Researcher: The target is ferrous iron transport protein A from Bacillota, or possibly one domain of it, and the binder is a nanobody.

Target sequence: MPLSMVNPGQSVILKSIRWGSKLRKKLYDMGLTEGVKITVISDNINGAFIINVRGSRVVLGSSLTNQIIVDVI

Starting nanobody: QVKLQQSGGGLVQPGGSLRLSCAASESISGIYGVGWYRQAPGNQRELVATINRHGITDYADSVKGRFTISRDNAKNTVYLQMNNLEPGDTAVYYCNLVRGTGSGGVHQYWGQGTQVTVSS

Folding the sequences together gives this model.
């Protein structure tokens, strides 16, 4: 399921990224690698997410949260 | 537990339209993400369309401009409008609802599946 479907306060595992290597490289540099645990801290009405990954907070726009595929823990 | 009842599938000719429905047993406003998936014989289930709890939509590239996901919170129902159907759209379509658990996890609910067949 896309990360955009996950509610605040919930944790999931990163499975894959739908788009090409340019987006994947950007997300990898932020610590968003396959198998990493993602916790959704908050979102807003525009679909932007604040997540915790590897102990750090990261802000993702809705275009990115739709492309990050996650699984339930 | 949320129960999902699907309807609206069937046989259509190429270029035709169908509207799939997915009725939920409880309110879907405010806390559910919704997805439509499809599975053709011999293939893995693939994501077709999503609408999050804020109404932000996204689509697979293969259906962009032809399919529209929507929801009617008053009827607790989610729709997939499918226009300009192609033989490659032939599959069983599943609706999916996603919500949080009290333990910080995620729970998914699935409809029973609706067959869509596009043949000349």
């Amino acid at each position: 399921m896309p990360l955009s479907m996950v509610n605040p306060g919930q944790s999931v595992i990163l499975k894959s990224i739908r788009w090409g290597s340019k987006l994947r490289k950007k997300l990898y540099d932020m610590g968003l690698t396959e198998g990493v645990k993602i916790t959704v801290i908050s979102d807003n009405i525009n679909g932007a997410f604040i997540i915790n990954v590897r102990g750090s907070r990261v802000v993702l726009g809705s275009s990115l949260t739709n492309q990050i595929i996650v699984d339930v823990i | 537990q949320v129960k999902l009842q699907q309807s609206g599938g069937g046989l259509v000719q190429p270029g035709g339209s169908l509207r799939l429905s997915c009725a939920a047993s409880e309110s879907i406003s405010g806390i559910y993400g919704v997805g439509w998936y499809r599975q053709a014989p011999g293939n893995q289930r693939e994501l077709v369309a999503t609408i999050n709890r804020h109404g932000i939509t996204d689509y697979a590239d293969s259906v962009k401009g032809r399919f529209t996901i929507s929801r009617d919170n008053a009827k607790n129902t989610v729709y997939l409008q499918m226009n300009n159907l192609e033989p490659g759209d032939t599959a069983v379509y599943y609706c999916n609802l996603v919500r949080g658990t009290g333990s910080g996890g995620v729970h998914q609910y699935w409809g029973q599946g609706t067959q869509v067949t596009v043949s000349s």

Where does the nanobody sit?

Modeller: It covers the target's N-terminal stretch, Met1 to Ser11, along with Asp43 to Asn46 and residues near the C-terminus. All structures and binding outcomes here are computed, not measured. Numbering is sequential along each chain, with no antibody scheme.

Researcher: The first trial is Thr50→Tyr in the binder's CDR2, where threonine rests against target Pro2 and Met5. What does that do to affinity?

Modeller: It greatly reduces predicted affinity. No reliable bound arrangement emerges, so there are no new contacts to describe. The aromatic ring may be too large for the space threonine occupies.

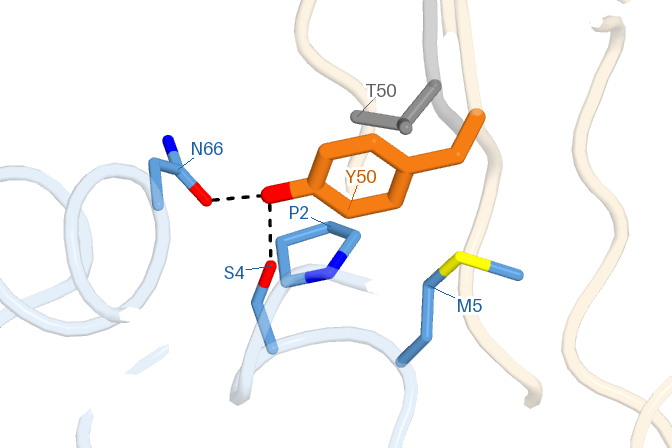
Thr50→Tyr near target Pro2, Ser4, Met5 and Asn66, with the old side chain gray, the new one orange and target residues blue. Throughout, dashed lines are the polar contacts of just the one model drawn; the text goes by what most predictions agree on, which may be fewer bonds.

Researcher: Next come His54→Arg in CDR2 and Gly105→Leu in CDR3. The histidine hydrogen-bonds to target Asp43 and touches Asn44 and Ile45; the glycine grazes Gln10. Characterise the outcome.

Modeller: Predicted binding improves, and both edits enter the working design. Arg54 forms a salt bridge with target Asp43 and hydrogen-bonds to the backbone of Asp43 and Asn44. Leu105 lies against target Ile73, and its backbone bonds to Gln10. Longer polar reach, added hydrophobic contact or both could be responsible.

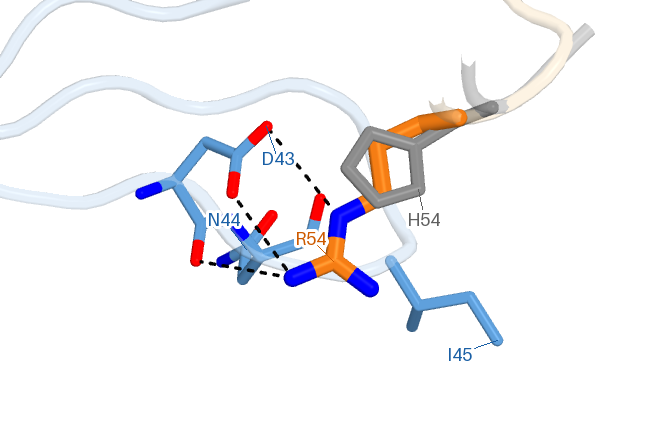
His54→Arg beside target Asp43, Asn44 and Ile45.

Researcher: In CDR1, Tyr32 only brushes target Asn7. If we swap in Tyr32→Asn, does the binder hold on any differently?

Modeller: Yes, it is predicted to hold on far better, and Asn32 is carried forward. It hydrogen-bonds to target Asn7, Gln10 and the Met5 backbone. A compact amide that both donates and accepts hydrogen bonds probably suits this polar patch, although some contacts elsewhere are lost.

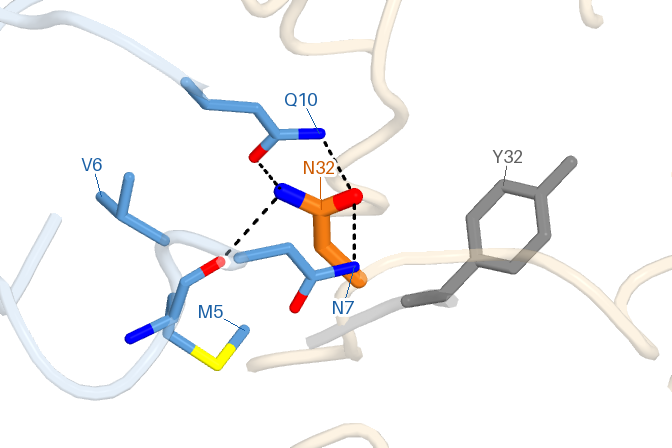
Tyr32→Asn among target Met5, Val6, Asn7 and Gln10.

Researcher: Asn32→Val replaces the amide bonded to that patch. I claim this variant and the working design bind about equally. True or false?

Modeller: False; the variant is predicted to bind far worse. Valine makes only glancing contact with target Asn7. Its side chain cannot hydrogen-bond, which suggests that being smaller than tyrosine is not enough.

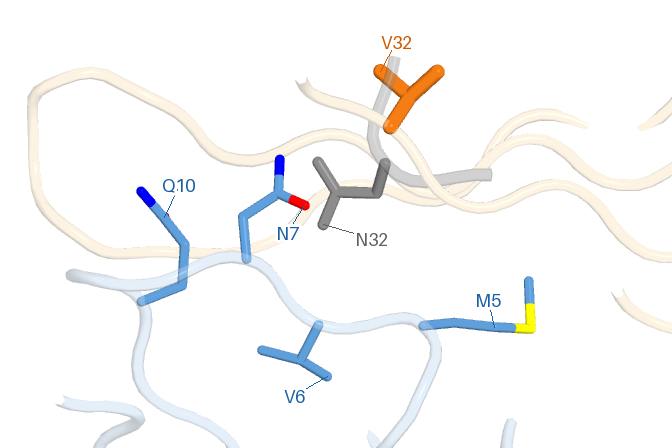
Asn32→Val among target Met5, Val6, Asn7 and Gln10.

Researcher: How do Gly35→Gln and Arg54→Ile together affect affinity? Gly35, in CDR1, scarcely reaches target Met5, while Arg54 engages Asp43, Asn44 and Ile45.

Modeller: They lower the computed affinity. Gln35 gains contact with target Met1 and Met5, but Ile54 merely skims Asn44. Losing the polar bonds at position 54 is a plausible cause, though the two edits are not separated.

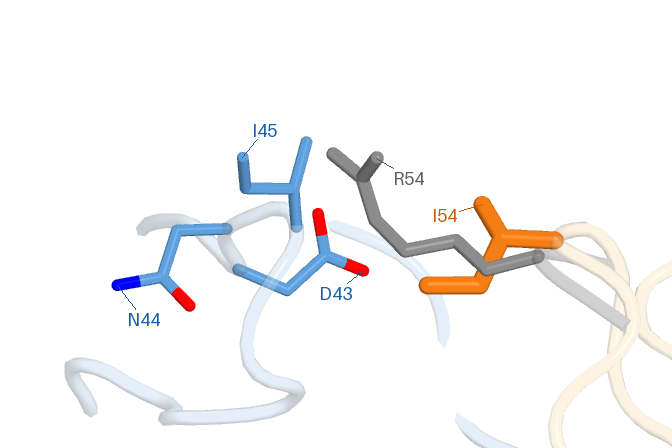
Arg54→Ile beside target Asp43, Asn44 and Ile45.

Researcher: Take Arg54→Ser alone, replacing the arginine that pairs with target Asp43 and bonds to the Asn44 backbone. How would you describe the result?

Modeller: Modelled binding is impaired, so Arg54 stays. Serine touches only target Ile45, and binder Asn52 loses its hydrogen bond to the target's Ser4 backbone. Serine is polar, but probably too short to reach arginine's bonding partners.

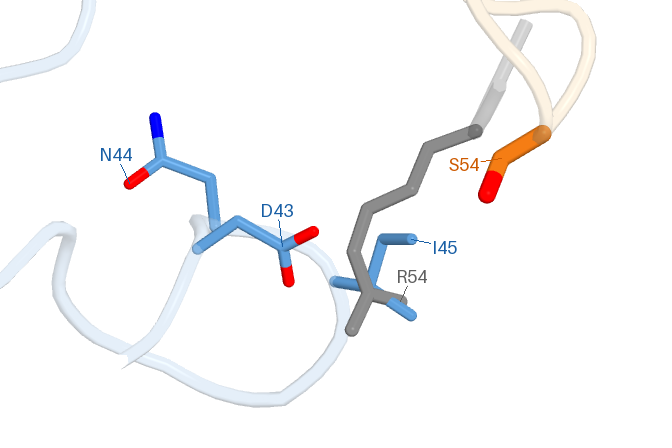
Arg54→Ser beside target Asp43, Asn44 and Ile45.

Researcher: Val98 in CDR3 sits against target Met1 and Met5. Does Val98→Trp change the binder's hold?

Modeller: Yes, the predicted hold weakens. Tryptophan keeps target Met1 and reaches Val70, Asp71 and Val72, but leaves Met5, while binder Asn32 loses contact with target Asn7. The large ring seems to gain its new contacts by disturbing more useful ones.

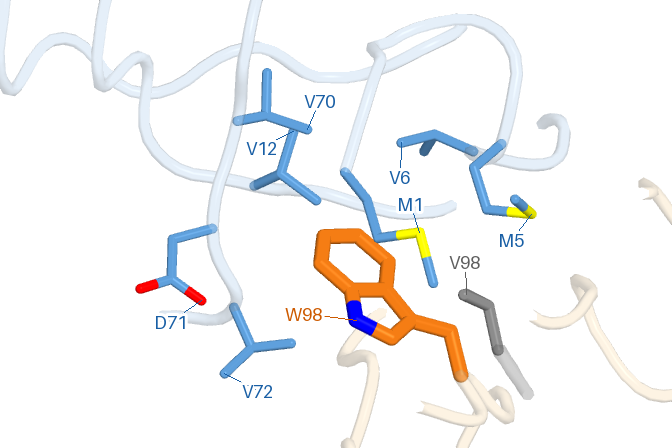
Val98→Trp with target residues including Met1, Met5, Val70, Asp71 and Val72.

Researcher: Now Asn32→Ser with Leu105→Arg. Asn32 bonds to target Met5, Asn7 and Gln10, and Leu105 touches Ile73. Is it true that binding stays about the same?

Modeller: No, the variant is expected to bind worse. Ser32 keeps the bond to the target's Met5 backbone but not those to Asn7 and Gln10. Arg105 makes a backbone bond to target Gln10 and gives up Ile73. Either loss could matter.

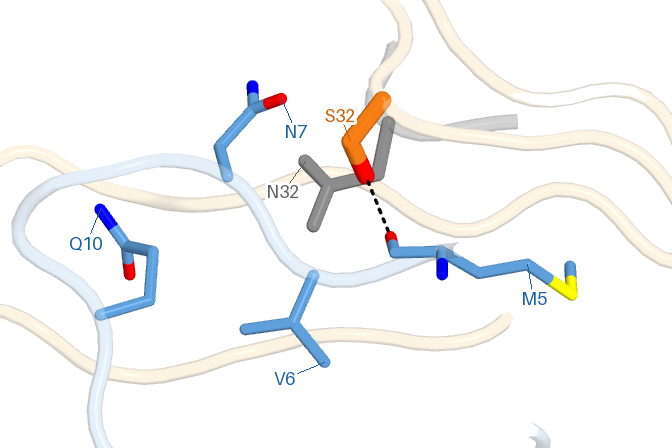
Asn32→Ser among target Met5, Val6, Asn7 and Gln10.

Researcher: Asn32→Asp changes the same bonded amide, and comes with Val106→Ile in CDR3, where valine contacts target Met1, Gln10, Val12 and Val72. What happens to affinity?

Modeller: It falls sharply in the prediction. Asp32 has no stable target contact, perhaps because it carries a charge and cannot donate side-chain hydrogen bonds. Ile106 loses target Val12, and binder Gly104 and Leu105 lose their contacts with target Ser11 and Ile73, so both edits may contribute.

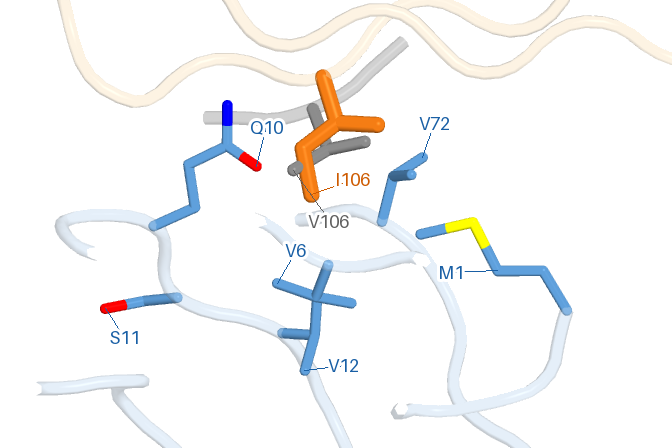
Val106→Ile with target Met1, Gln10, Ser11, Val12 and Val72.

Researcher: Val106→Ile now comes with Asn32→His, starting from those same contacts. Characterise that pairing.

Modeller: Predicted binding is severely impaired. His32 hardly meets target Asn7, and CDR3 again loses those contacts with target Ser11, Val12 and Ile73. The repetition suggests that isoleucine's extra carbon displaces the loop, but its cost cannot be separated from that of replacing Asn32.

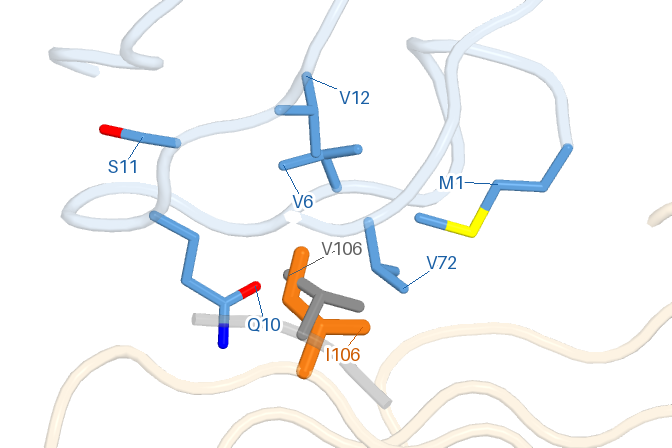
Val106→Ile near target Met1, Val6, Gln10, Ser11, Val12 and Val72.

Researcher: Asn32→Gln lengthens by one carbon the side chain that bonds to target Met5, Asn7 and Gln10. Does the binder hold on differently?

Modeller: Yes, it loses much of its modelled hold. Yet glutamine bonds to the same partners, so the contacts do not explain the result. Fitting a longer, more flexible chain might carry a cost, but that is conjecture.

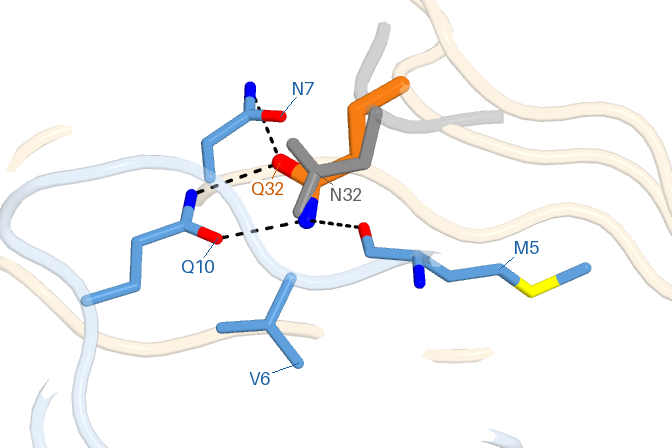
Asn32→Gln among target Met5, Val6, Asn7 and Gln10.

Researcher: Consider Arg54→Gln with Gly104→Ala. Arg54 has its salt bridge to target Asp43 and its bond to Asn44; Gly104, in CDR3, pairs backbone to backbone with Ser11. True or false: binding is about equal?

Modeller: False; the variant is predicted to bind better and becomes the working design. Gln54 keeps the bond to the target's Asn44 backbone without the salt bridge, and Ala104 keeps the Ser11 pairing. CDR1 also shifts: Gly30 gains a backbone bond to target Asn7, while Asn32 trades its earlier side-chain bonds for the target's Val6 backbone and settles against Met5. Charge at 54 thus appears dispensable, and alanine may steady its loop, but neither edit can take sole credit.

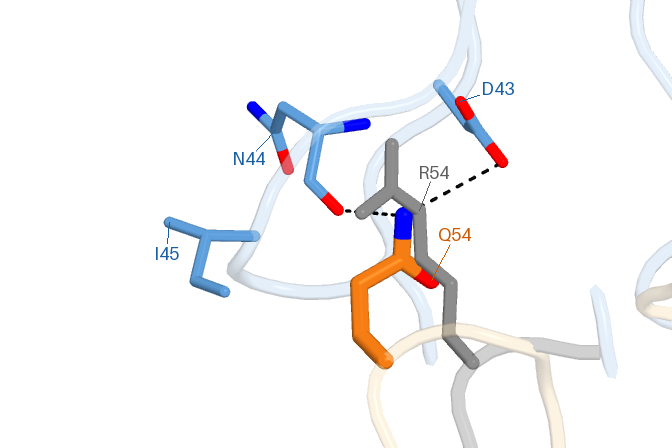
Arg54→Gln beside target Asp43, Asn44 and Ile45.

Researcher: Asp58 in CDR2 leans on target Asn66. What does Asp58→Thr do to affinity?

Modeller: It reduces predicted affinity, even though threonine forms a hydrogen bond to target Asn66. The contacts offer no clear reason; an added hydrogen bond need not be a net gain.

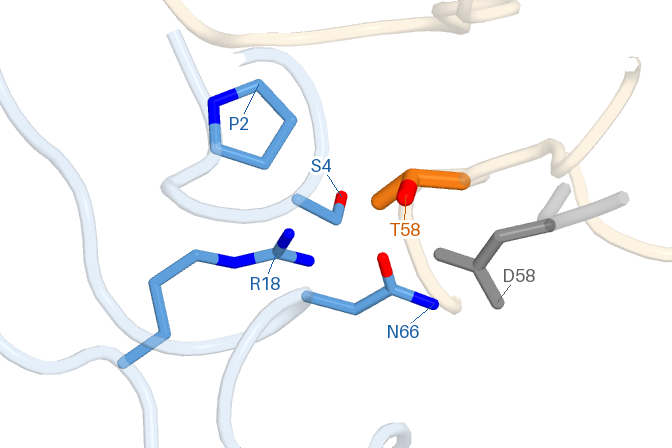
Asp58→Thr near target Pro2, Ser4, Arg18 and Asn66.

Researcher: Asn32 now touches target Met5 and bonds to Val6, Asn7 and Asp43. Describe the outcome of Asn32→Val in this setting.

Modeller: Computed binding is greatly impaired, and no dependable pose emerges. As before, a branched, nonpolar side chain probably cannot stand in for the amide.

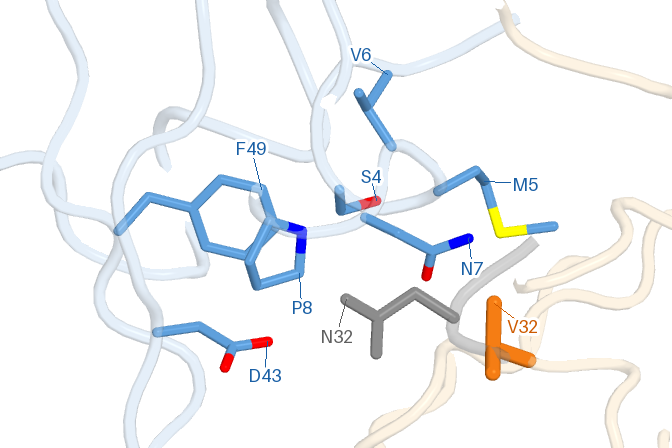
Asn32→Val with target Ser4 to Pro8, Asp43 and Phe49.

Researcher: Suppose Asn32→His replaces that same residue, and Asp58→Val replaces the aspartate beside target Asn66. Is the hold any different?

Modeller: Yes, it is predicted to be far weaker. His32 keeps bonds to target Asn7 and Asp43 and reaches Phe49, while Val58 adds Pro2. However, the bond to the target's Val6 backbone goes, and binder Arg53, Ile56 and Gln108 lose target Pro8, Asn46 and Met1, respectively. The ring may fit only at the expense of the wider interface, though Val58 could share the blame.

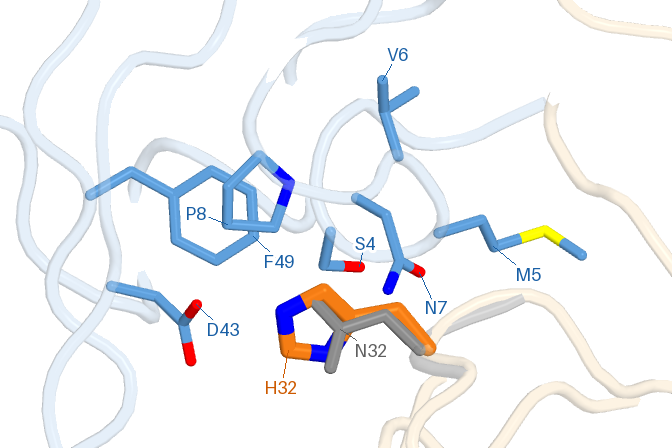
Asn32→His with target Ser4 to Pro8, Asp43 and Phe49.

Researcher: Asn32→Thr puts another small polar residue where asparagine meets target Met5, Val6, Asn7 and Asp43. My claim is that it matches the working design. True or false?

Modeller: False; its predicted binding is far worse. Threonine retains only target Asn7, and binder Gly30 and Gly33 lose their backbone bonds to target Asn7 and Met5. This suggests that Asn32 helps position the surrounding loop.

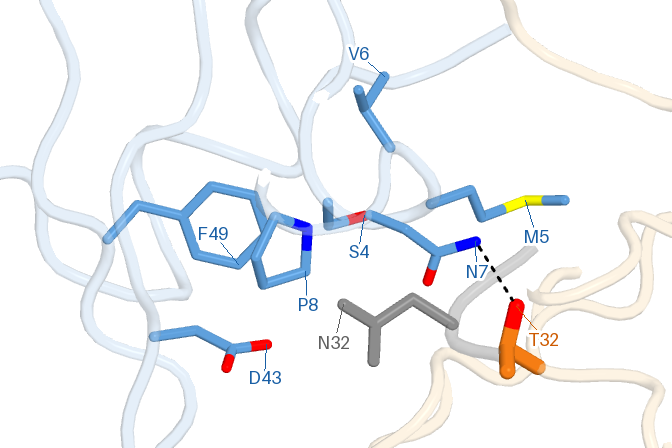
Asn32→Thr with target Ser4 to Pro8, Asp43 and Phe49.

Researcher: Gly30→Ser comes with Asn32→Tyr. The glycine's backbone bonds to target Asn7, and Asn32 has the contacts just described. Where does affinity go?

Modeller: Steeply down, by prediction. Neither new residue stays in contact with the target, and binder Gly33 loses its pairing with target Met5. CDR1 probably rearranges around the bulky tyrosine, although replacing a flexible glycine may also contribute.

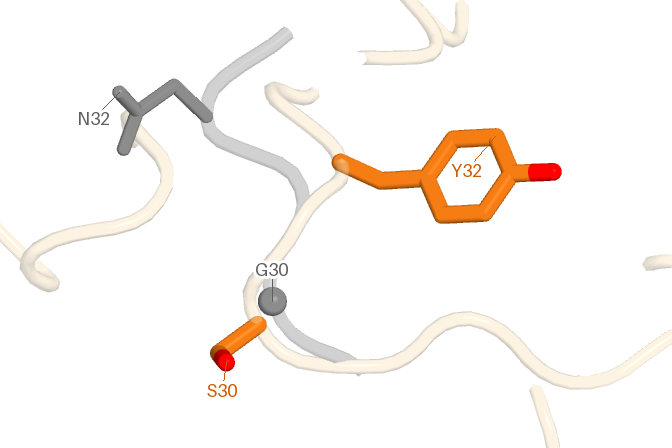
Asn32→Tyr and Gly30→Ser, with the old binder laid onto the new pose and no target residue near enough to draw.

Researcher: Arg99 in CDR3 lightly brushes target Gln10. Characterise the outcome of Arg99→Tyr.

Modeller: Modelled binding is strongly impaired. Tyrosine makes no lasting target contact, binder Gly30 loses its bond to target Asn7, and binder Asn32 returns to its earlier bonding pattern. Arg99 may support CDR1 indirectly, since its own slight contact does not explain so large a change.

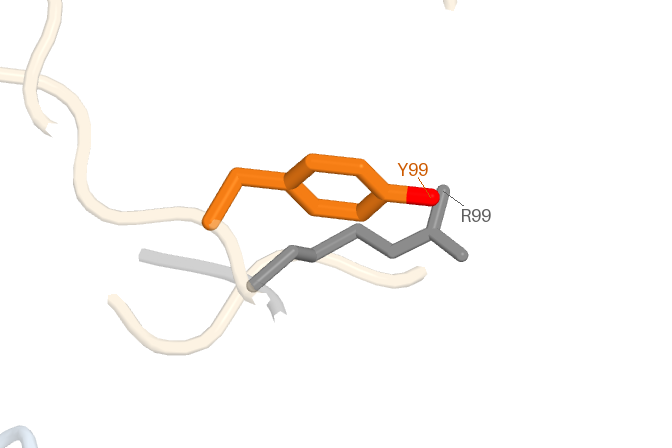
Arg99→Tyr, with no target residue near enough to draw.

Researcher: Which design is best overall?

Modeller: The one carrying Tyr32→Asn, His54→Gln, Gly104→Ala and Gly105→Leu. It is predicted to bind far better than the start, with a confidently modelled interface.

Final sequence: QVKLQQSGGGLVQPGGSLRLSCAASESISGINGVGWYRQAPGNQRELVATINRQGITDYADSVKGRFTISRDNAKNTVYLQMNNLEPGDTAVYYCNLVRGTGSALVHQYWGQGTQVTVSS

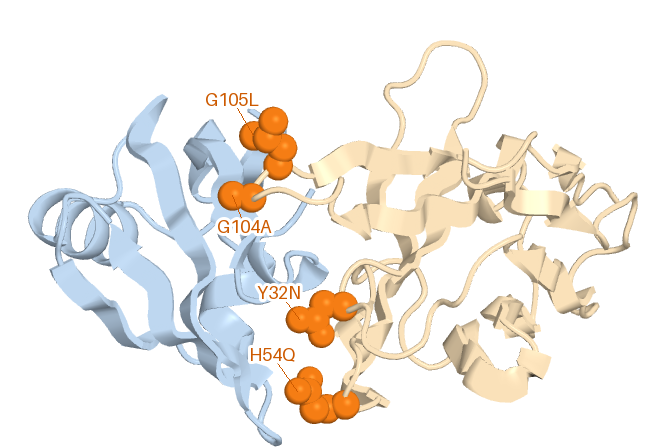
The whole final complex, with the target pale blue, the binder pale orange and side chains that differ from the start as orange spheres.

Researcher: What does this target want from a binder?

Modeller: Above all, the predictions favor asparagine at binder position 32, set against target Met5 to Asn7 and Asp43, and flanked by backbone bonds from binder Gly30 and Gly33. At 54 they favor a long polar side chain that reaches the target's Asn44 backbone, with no positive charge required. The salt bridge to target Asp43 comes from binder Arg53.

In CDR3 they favor valine at 98 against target Met1 and Met5, a small residue at 104 pairing with Ser11, leucine at 105 against Ile73, and valine at 106 against Gln10 and Val72. The evidence for 104 to 106 comes only from paired edits.

They disfavor large aromatics at 50, 98 and 99, short or nonpolar residues at 54, threonine in place of Asp58, and every tested replacement for Asn32, even the closely related glutamine.